The starting design is a nanobody that sits against heat shock protein 15 from Bacteroidota, with all three CDR loops and part of its framework touching the target.

Target sequence: MRLDKFLWSVRLFKTRSIATDECKKSRVKVNGLIAKPSKEINNSDIIEIKYHLYTKTIRIIAIPTQRISAKLVNDFILDITPVEEYAKLDMIRENTSTYKPKWKGRPTKKDRRNIDEFFTNLPKN

Starting nanobody: QVQLQESGGGLVQPGGSLRLSCAASGSDLSDYQMGWYRQAPGKQRELVAAINKSGYENYADSVKGRFTISRDNAKNTVYLQMNSLKPEDTAVYYCTATNIVADLFYWGQGTQVTVSS

Structure prediction before any mutation:
Amino acid sequence: MRLDKFLWSVRLFKTRSIATDECKKSRVKVNGLIAKPSKEINNSDIIEIKYHLYTKTIRIIAIPTQRISAKLVNDFILDITPVEEYAKLDMIRENTSTYKPKWKGRPTKKDRRNIDEFFTNLPKN
Amino acid sequence: QVQLQESGGGLVQPGGSLRLSCAASGSDLSDYQMGWYRQAPGKQRELVAAINKSGYENYADSVKGRFTISRDNAKNTVYLQMNSLKPEDTAVYYCTATNIVADLFYWGQGTQVTVSS
């Protein structure tokens, strides 16, 4: 399977065109090397994906035949993103959030309460 | 909201064993990747073990063959069996749950493991 099709199929990009373009912008590495959208991926390959503000790192477990539902993504990839990237993402969300949830009139800096909006929207199986 | 609570830490002699447990509450985590990180004094947190929805396991090289991650979705619980413990395994161990599509990462409070002769 092509890298761009894979990234779209496991929902790491919203559209295949976005996945192709991000590969063309040298924002995706396979096994430490910048990869073209047409790169054939294999099981156990390590993919690094640079978003604007942080980098995800995954290991391929299985290759899907088509785009899969969000709740199935963790059957096909293992998230090996360094913890520092997730900590960076949390700090960015705290510093750049423009939302003021009505029930929270005065947001607090308590981590668990300050991210309740993300928790209340978690998918259920 | 999701909460993760670790237990089973303590003081143990080199060569000993401990079993860590992590109880999840607030949501069904059966489709999440679960994992264990550790942080030794003065060091960065490092991934120790992870297990995906399908039961695929991944380990840090330093713990392969000694540690086993497992999950029990009926109890909404993840475990870390730690055997042949060494002084370098001394750290705070954190349970984690990850939803990579939603960019969500849940983190427990940690449990202290001390391996001392």

Residues are numbered sequentially along each chain, not by an antibody scheme. CDR1 and CDR2 meet the target from Lys71 to Asp79. CDR3 tucks Ile100 against the target's Leu12, Lys56, Ile77 and Asp79, then reaches toward Tyr86 and Arg93, while the framework covers the target's Val83. Nothing here is measured: every structure and every effect on binding is a prediction. Each variant is built on the best design so far, the baseline.

Would changing the binder's aspartate 31 to isoleucine and isoleucine 100 to tyrosine loosen its hold? Yes, the predicted hold is far weaker, and no reliable pose emerges. In the baseline, Asp31 in CDR1 bonds to the target's Asn74 through its backbone, which isoleucine could also do. Ile100 is already well surrounded, so a tyrosine ring may not fit, though either edit could be responsible.

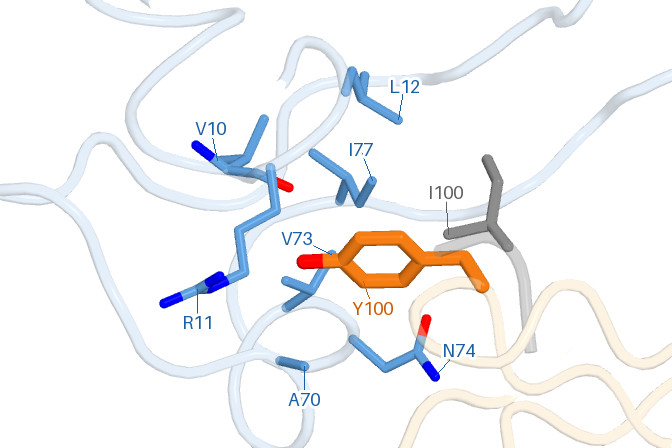
Isoleucine 100 to tyrosine, laid onto the baseline pose near the target's Leu12, Val73 and Ile77, with the old side chain gray, the new one orange and target residues blue. These views use one predicted model apiece and draw its polar contacts as dashes; the discussion ignores those that don't recur across predictions.

What would you expect from changing lysine 53 to glutamine, isoleucine 100 to tyrosine and tyrosine 106 to isoleucine? A steep predicted decline, again without a trustworthy pose. The binder's Lys53 in CDR2 had bonded to the backbone of the target's Lys71 and touched Asp75, while its Tyr106 had no steady contact. Both variants so far share Tyr100, making it the natural suspect.

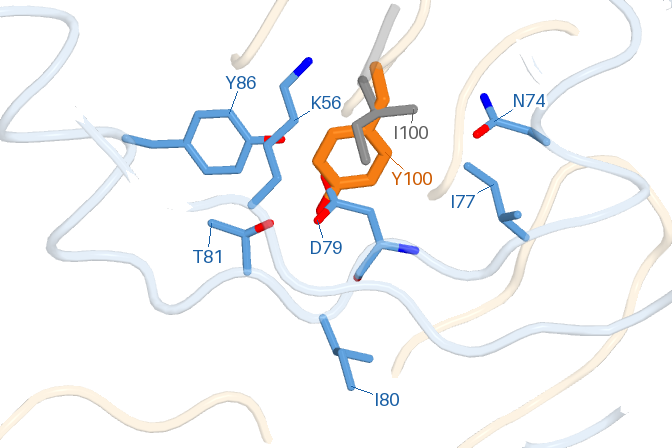
Isoleucine 100 to tyrosine, laid onto the baseline pose near the target's Lys56, Ile77 and Asp79.

Is binding better after two CDR1 edits, serine 27 to threonine and aspartate 31 to serine? No, it is predicted to be about the same, though the pose shifts. Position 27 stays clear of the target, and Ser31 keeps the backbone hydrogen bond to the target's Asn74. That bond needs no particular side chain, which may explain the tolerance.

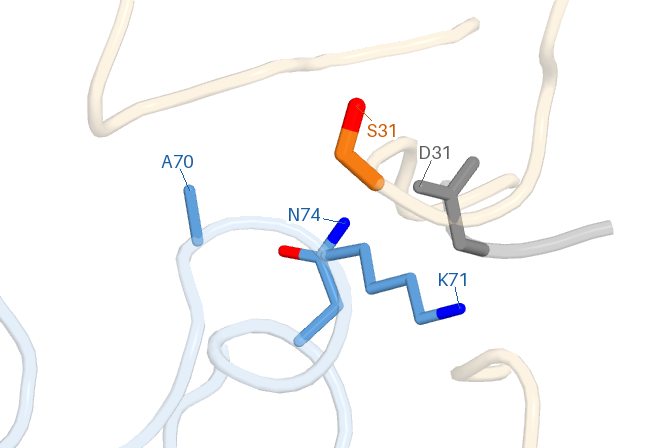
Aspartate 31 to serine near the target's Ala70, Lys71 and Asn74, with the old binder laid onto the new pose.

Does phenylalanine 105 to leucine, in CDR3, raise, lower or preserve binding? It preserves it, by prediction. The smaller side chain still meets the target's Tyr86 but no longer reaches Val83. As the pose shifts, the binder's Val101 gains the target's Ala70, and its Ile100 loses some packing. An aromatic ring seems optional at 105.

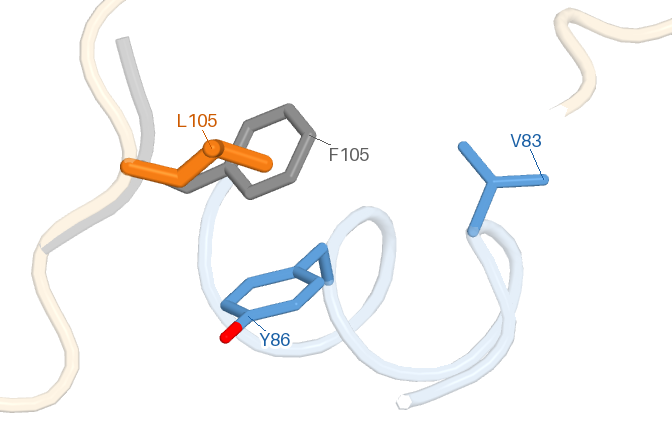
Phenylalanine 105 to leucine beside the target's Val83 and Tyr86.

Should we count leucine 104 to isoleucine as a downgrade? No, the predicted move is essentially sideways. The binder's Leu104 only grazes the target's Arg93, and isoleucine, in a shifted pose, makes no lasting contact. There was apparently little to lose.

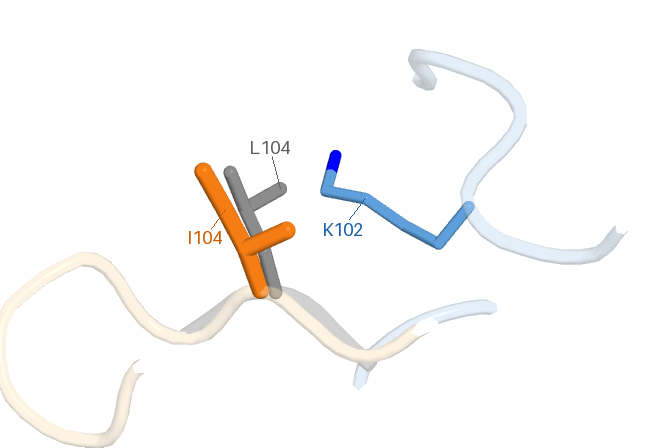
Leucine 104 to isoleucine with the target's Lys102, the old binder laid onto the new pose.

True or false: changing isoleucine 100 to threonine, alanine 102 to glutamine and aspartate 103 to serine leaves binding about equal? False; the variant is predicted to bind better and becomes the baseline. Thr100 keeps isoleucine's branched shape and, while losing the target's Leu12, adds a hydrogen bond to Asp79. Gln102 goes from brushing the target's Arg93 to bonding with it through the backbone. Ser103 replaces a salt bridge to the target's Lys56 with a hydrogen bond and keeps its bonds to Tyr54 and Arg93. Small hydroxyl groups plausibly suit this polar patch, but the pose moves and the three edits share the credit.

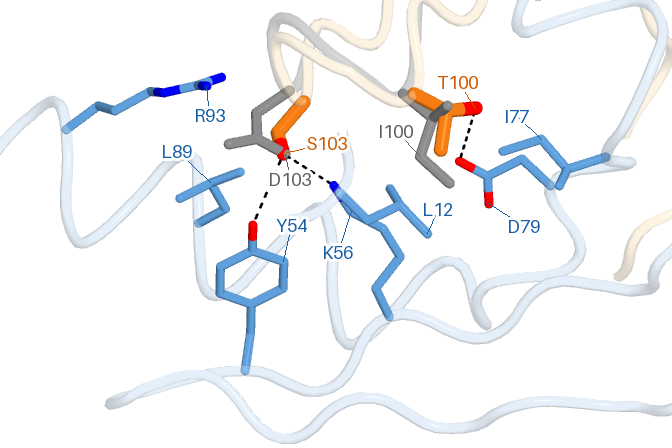
Isoleucine 100 to threonine and aspartate 103 to serine among the target's Tyr54, Lys56, Asp79 and Arg93.

Would lysine 53 to histidine, threonine 100 to glutamine and serine 103 to glutamine compromise the hold? Yes, severely, says the prediction, which finds no dependable pose. The binder's Thr100 and Ser103 bond to the target's Asp79, Lys56 and Tyr54 at short range, and longer glutamines may overshoot those partners. Histidine also removes most of the positive charge beside the target's Asp75.

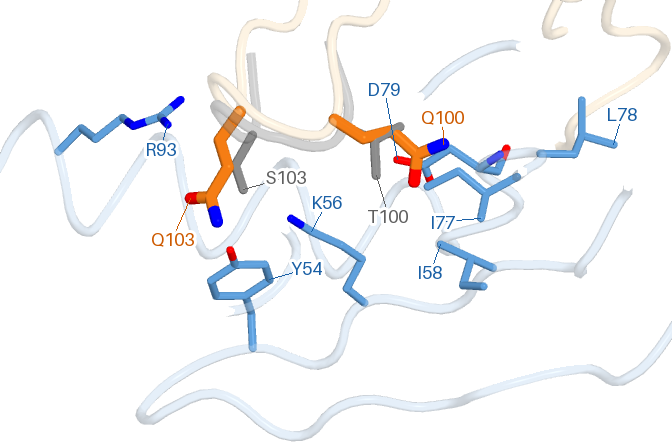
Threonine 100 to glutamine and serine 103 to glutamine, laid onto the baseline pose near the target's Tyr54, Lys56 and Asp79.

If you tried lysine 53 to arginine with phenylalanine 105 to leucine, what would you anticipate? A predicted improvement, and both edits carry forward. Arg53 trades lysine's bond to the backbone of the target's Lys71 for a salt bridge with Asp75 and contact with Asn74. Leu105 stays on the target's Tyr86, and the binder's Tyr56 picks up the target's Arg59 and Leu78. Leucine alone was neutral earlier, so arginine is the likelier contributor, although the baseline has changed since then.

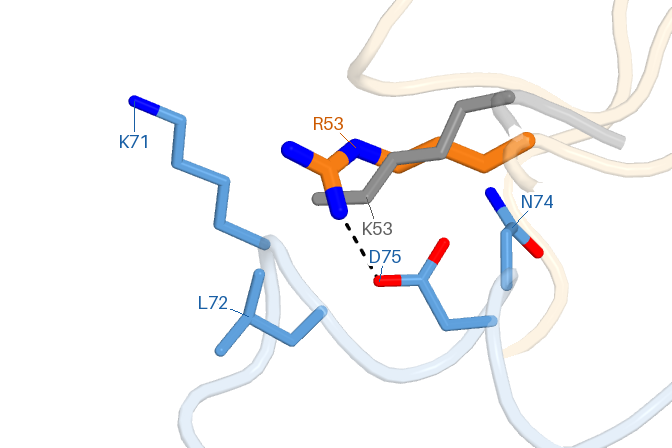
Lysine 53 to arginine beside the target's Lys71, Asn74 and Asp75.

Does binding improve with serine 30 to tryptophan, arginine 53 to asparagine and leucine 105 to phenylalanine? No, the prediction is about unchanged. Trp30, like serine, finds no steady partner. Asn53 loses the salt bridge and only skims the target's Asn74 and Asp75, while Phe105 adds the target's Val83 and the binder's Tyr32 gains a backbone bond to Asn74. Those gains may offset the loss; either way, the salt bridge looks dispensable here.

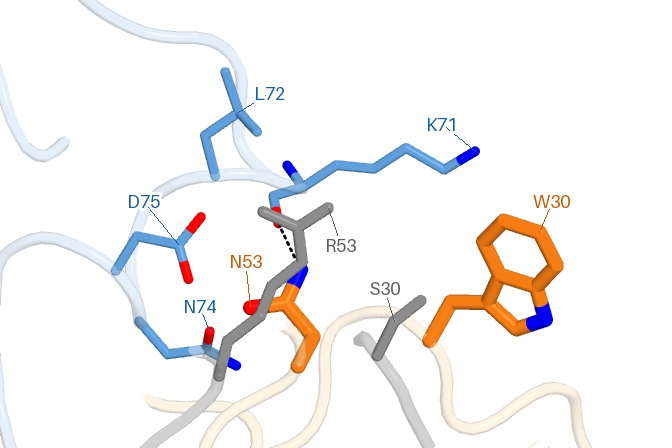
Arginine 53 to asparagine and serine 30 to tryptophan, with the target's Lys71, Asn74 and Asp75.

Which way does binding go with aspartate 31 to glutamine, arginine 53 to histidine and leucine 104 to glutamine? Down, in the prediction. Gln31 keeps its backbone bond and adds contact with the target's Lys71, but His53 loses the salt bridge to Asp75, and Gln104 leaves the target's Arg93 to graze Tyr86. The pose shifts, and the binder's Tyr56 loses the target's Arg59 and Leu78. The losses probably add up.

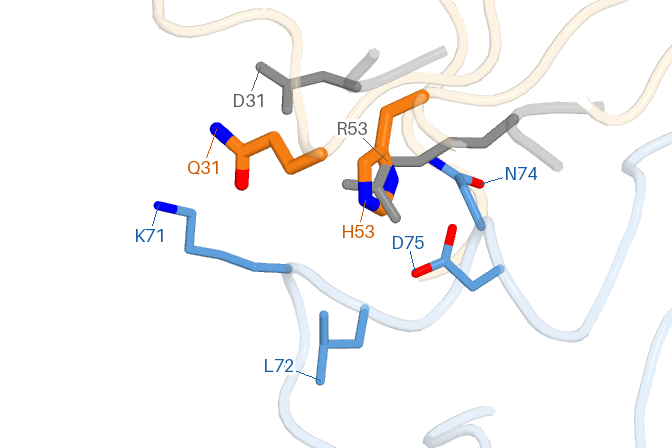
Arginine 53 to histidine and aspartate 31 to glutamine near the target's Lys71, Asn74 and Asp75.

Is it a step down to change serine 30 to leucine, serine 54 to phenylalanine and valine 101 to phenylalanine? Yes, a large predicted one, with no credible pose. Position 30 has already tolerated tryptophan, so suspicion falls on the rings. The binder's Ser54 lies against the target's Asp75, and its Val101 against the target's Arg11 and Val73. Either site may lack room for phenylalanine.

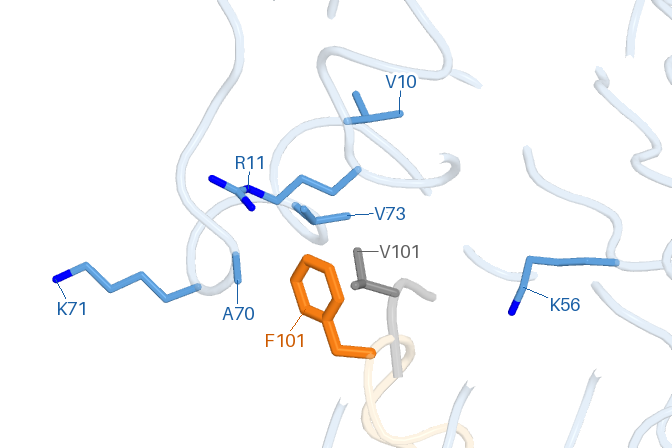
Valine 101 to phenylalanine near the target's Arg11, Ala70 and Val73.

A variant with asparagine 52 to threonine, asparagine 58 to aspartate and valine 101 to leucine binds about like the baseline: true or false? False; its predicted binding is better, and it takes over as baseline. In CDR2, Thr52 gives up a hydrogen bond to the backbone of the target's Asn74, while Asp58 stays against the target's Leu78 and forms a salt bridge with Arg59. Leu101 keeps the target's Arg11 and Val73 and reaches Ala70 too. Matched charge and a slightly longer nonpolar side chain could both help, but neither is isolated.

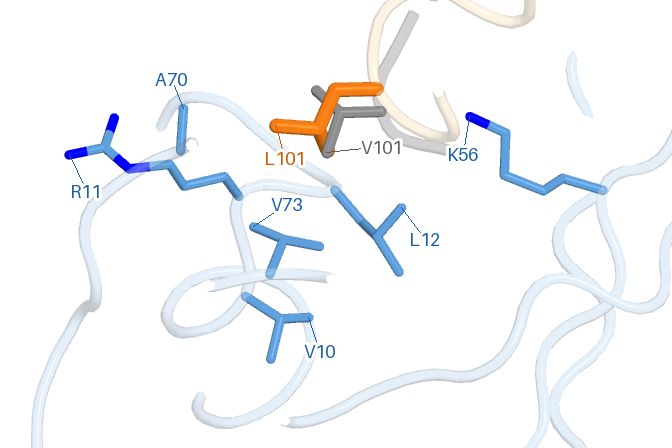
Valine 101 to leucine among the target's Arg11, Ala70 and Val73.

Would threonine 100 to asparagine, leucine 104 to aspartate and tyrosine 106 to serine weaken the grip? Yes, the modelled grip is much weaker. Asn100 bonds to the target's Asn74 and Ile77, abandoning threonine's bonds to Lys56 and Asp79. Asp104, like leucine, only brushes the target's Tyr86 and Arg93, forming no salt bridge, and position 106 remains out of contact. The binder's Leu101, Gln102 and Ser103 each lose a contact too, suggesting that CDR3 is unseated.

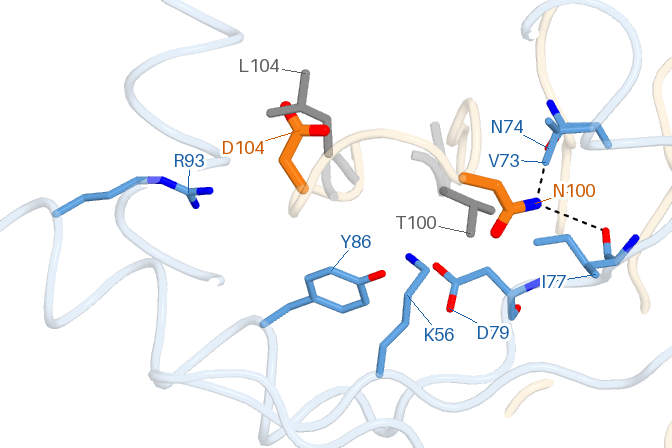
Threonine 100 to asparagine and leucine 104 to aspartate, with the target's Lys56, Asn74, Asp79 and Arg93.

What would you expect of tyrosine 56 to phenylalanine, aspartate 58 to glycine and leucine 105 to threonine? A sharp predicted decline, with the pose left uncertain. The binder's Tyr56 rests on the target's Ile61, as phenylalanine presumably could. Glycine, however, removes the side chain that meets the target's Arg59 and Leu78, and threonine offers less nonpolar surface to Tyr86. These are plausible causes, but they cannot be separated.

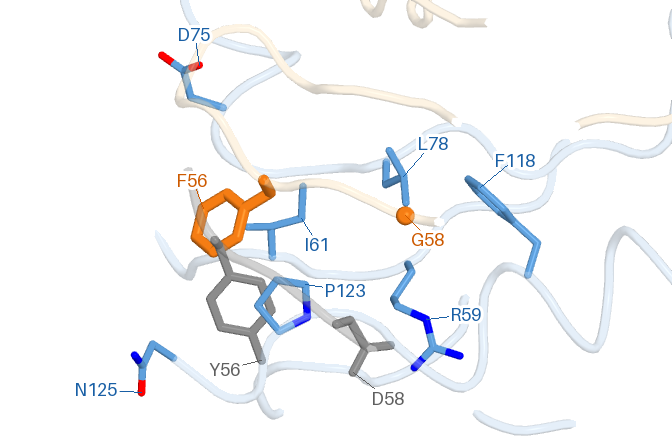
Tyrosine 56 to phenylalanine and aspartate 58 to glycine near the target's Arg59, Ile61 and Leu78.

Is binding better after leucine 104 to phenylalanine? Yes, it is predicted to be, and this lone edit joins the baseline. Where leucine skims the target's Tyr86 and Arg93, the ring settles against Arg93. An aromatic face suits arginine's flat, charged group, which may explain a gain that isoleucine did not give. The binder's Gln33, Arg53 and Thr100 also gain contacts with the target's Asn74, although Thr100 loses its hydrogen bond to Asp79 and Leu101 leaves Ala70.

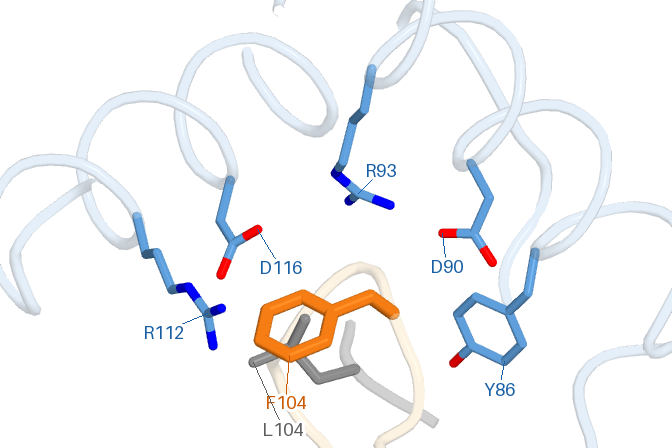
Leucine 104 to phenylalanine near the target's Tyr86, Arg93 and Asp116.

Does tyrosine 56 to lysine raise, lower or preserve binding? It lowers predicted binding. Both side chains touch the target's Ile61, so the contacts alone do not explain the drop. A flexible lysine may cover that nonpolar residue less well than a ring, and it brings positive charge near the target's Arg59.

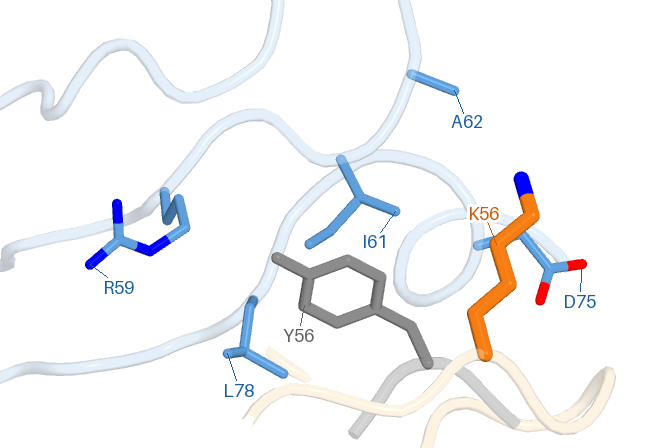
Tyrosine 56 to lysine near the target's Arg59, Ile61 and Leu78.

Should glutamine 33 to tyrosine with serine 103 to threonine be considered a downgrade? Yes, a major predicted one, with no convincing pose. The binder's Gln33 in CDR1 lies against the target's Asn74 and Leu78 and bonds to the backbone of Asp79. Its Ser103 now sits against the target's Tyr54 and Phe119, bonding to Arg93 and Asp116. Both sites look snug, so either the ring or the extra methyl group could be too much.

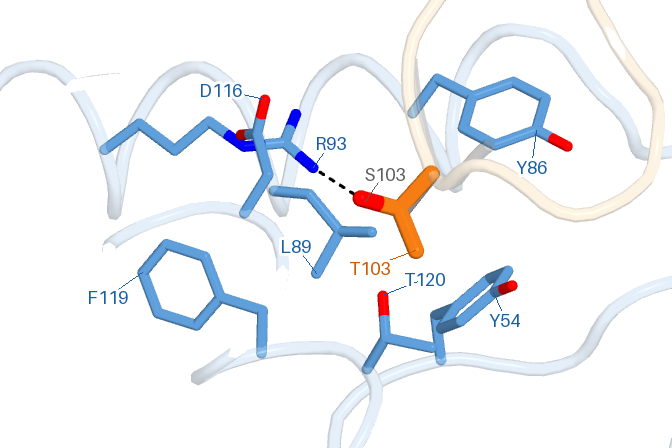
Serine 103 to threonine among the target's Tyr54, Arg93, Asp116 and Phe119.

The best design overall is the baseline that gained Phe104. It also carries Thr52, Arg53, Asp58, Thr100, Leu101, Gln102, Ser103 and Leu105, and is predicted to bind far better than the start, with a confidently modelled interface.

Final nanobody: QVQLQESGGGLVQPGGSLRLSCAASGSDLSDYQMGWYRQAPGKQRELVAAITRSGYEDYADSVKGRFTISRDNAKNTVYLQMNSLKPEDTAVYYCTATNTLQSFLYWGQGTQVTVSS

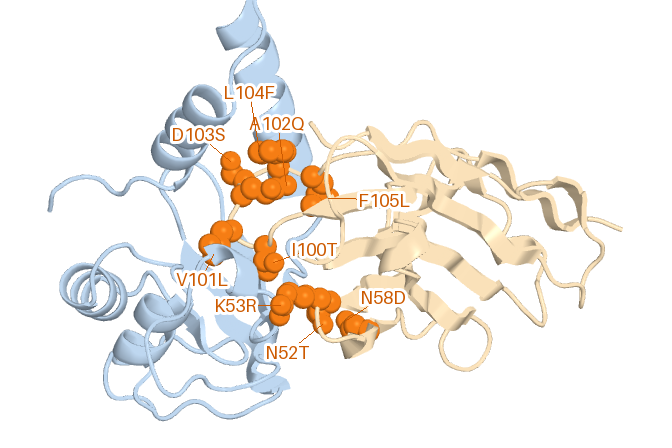
The whole final complex, with the target pale blue, the binder pale orange and side chains that differ from the start as orange spheres.

So what does this target want? The predictions favor a compact CDR3 core: a small, branched threonine at binder position 100 against the target's Ile77 and Asp79, leucine at 101 against Arg11 and Val73, and serine at 103 among Tyr54, Arg93 and Asp116. Beside these, they favor an aromatic ring at 104 on the target's Arg93, and either leucine or phenylalanine at 105 on Tyr86.

In the other loops, they favor Gln33 along the target's Leu78 and Asp79, Tyr56 on Ile61, and Arg53 facing Asp75, though asparagine is tolerated at 53 in one combination. Asp58 remains against the target's Leu78, but its salt bridge is absent from the final model. The framework's Arg45 and Trp107 cover the target's Val83, while binder positions 27 and 30 appear forgiving.

The predictions argue against lysine at 56. More tentatively, since these edits come in groups, they disfavor tyrosine or amide side chains at 100, new rings at 33, 54 or 101, histidine at 53, glycine at 58, glutamine or threonine at 103, and polar replacements at 104 or 105.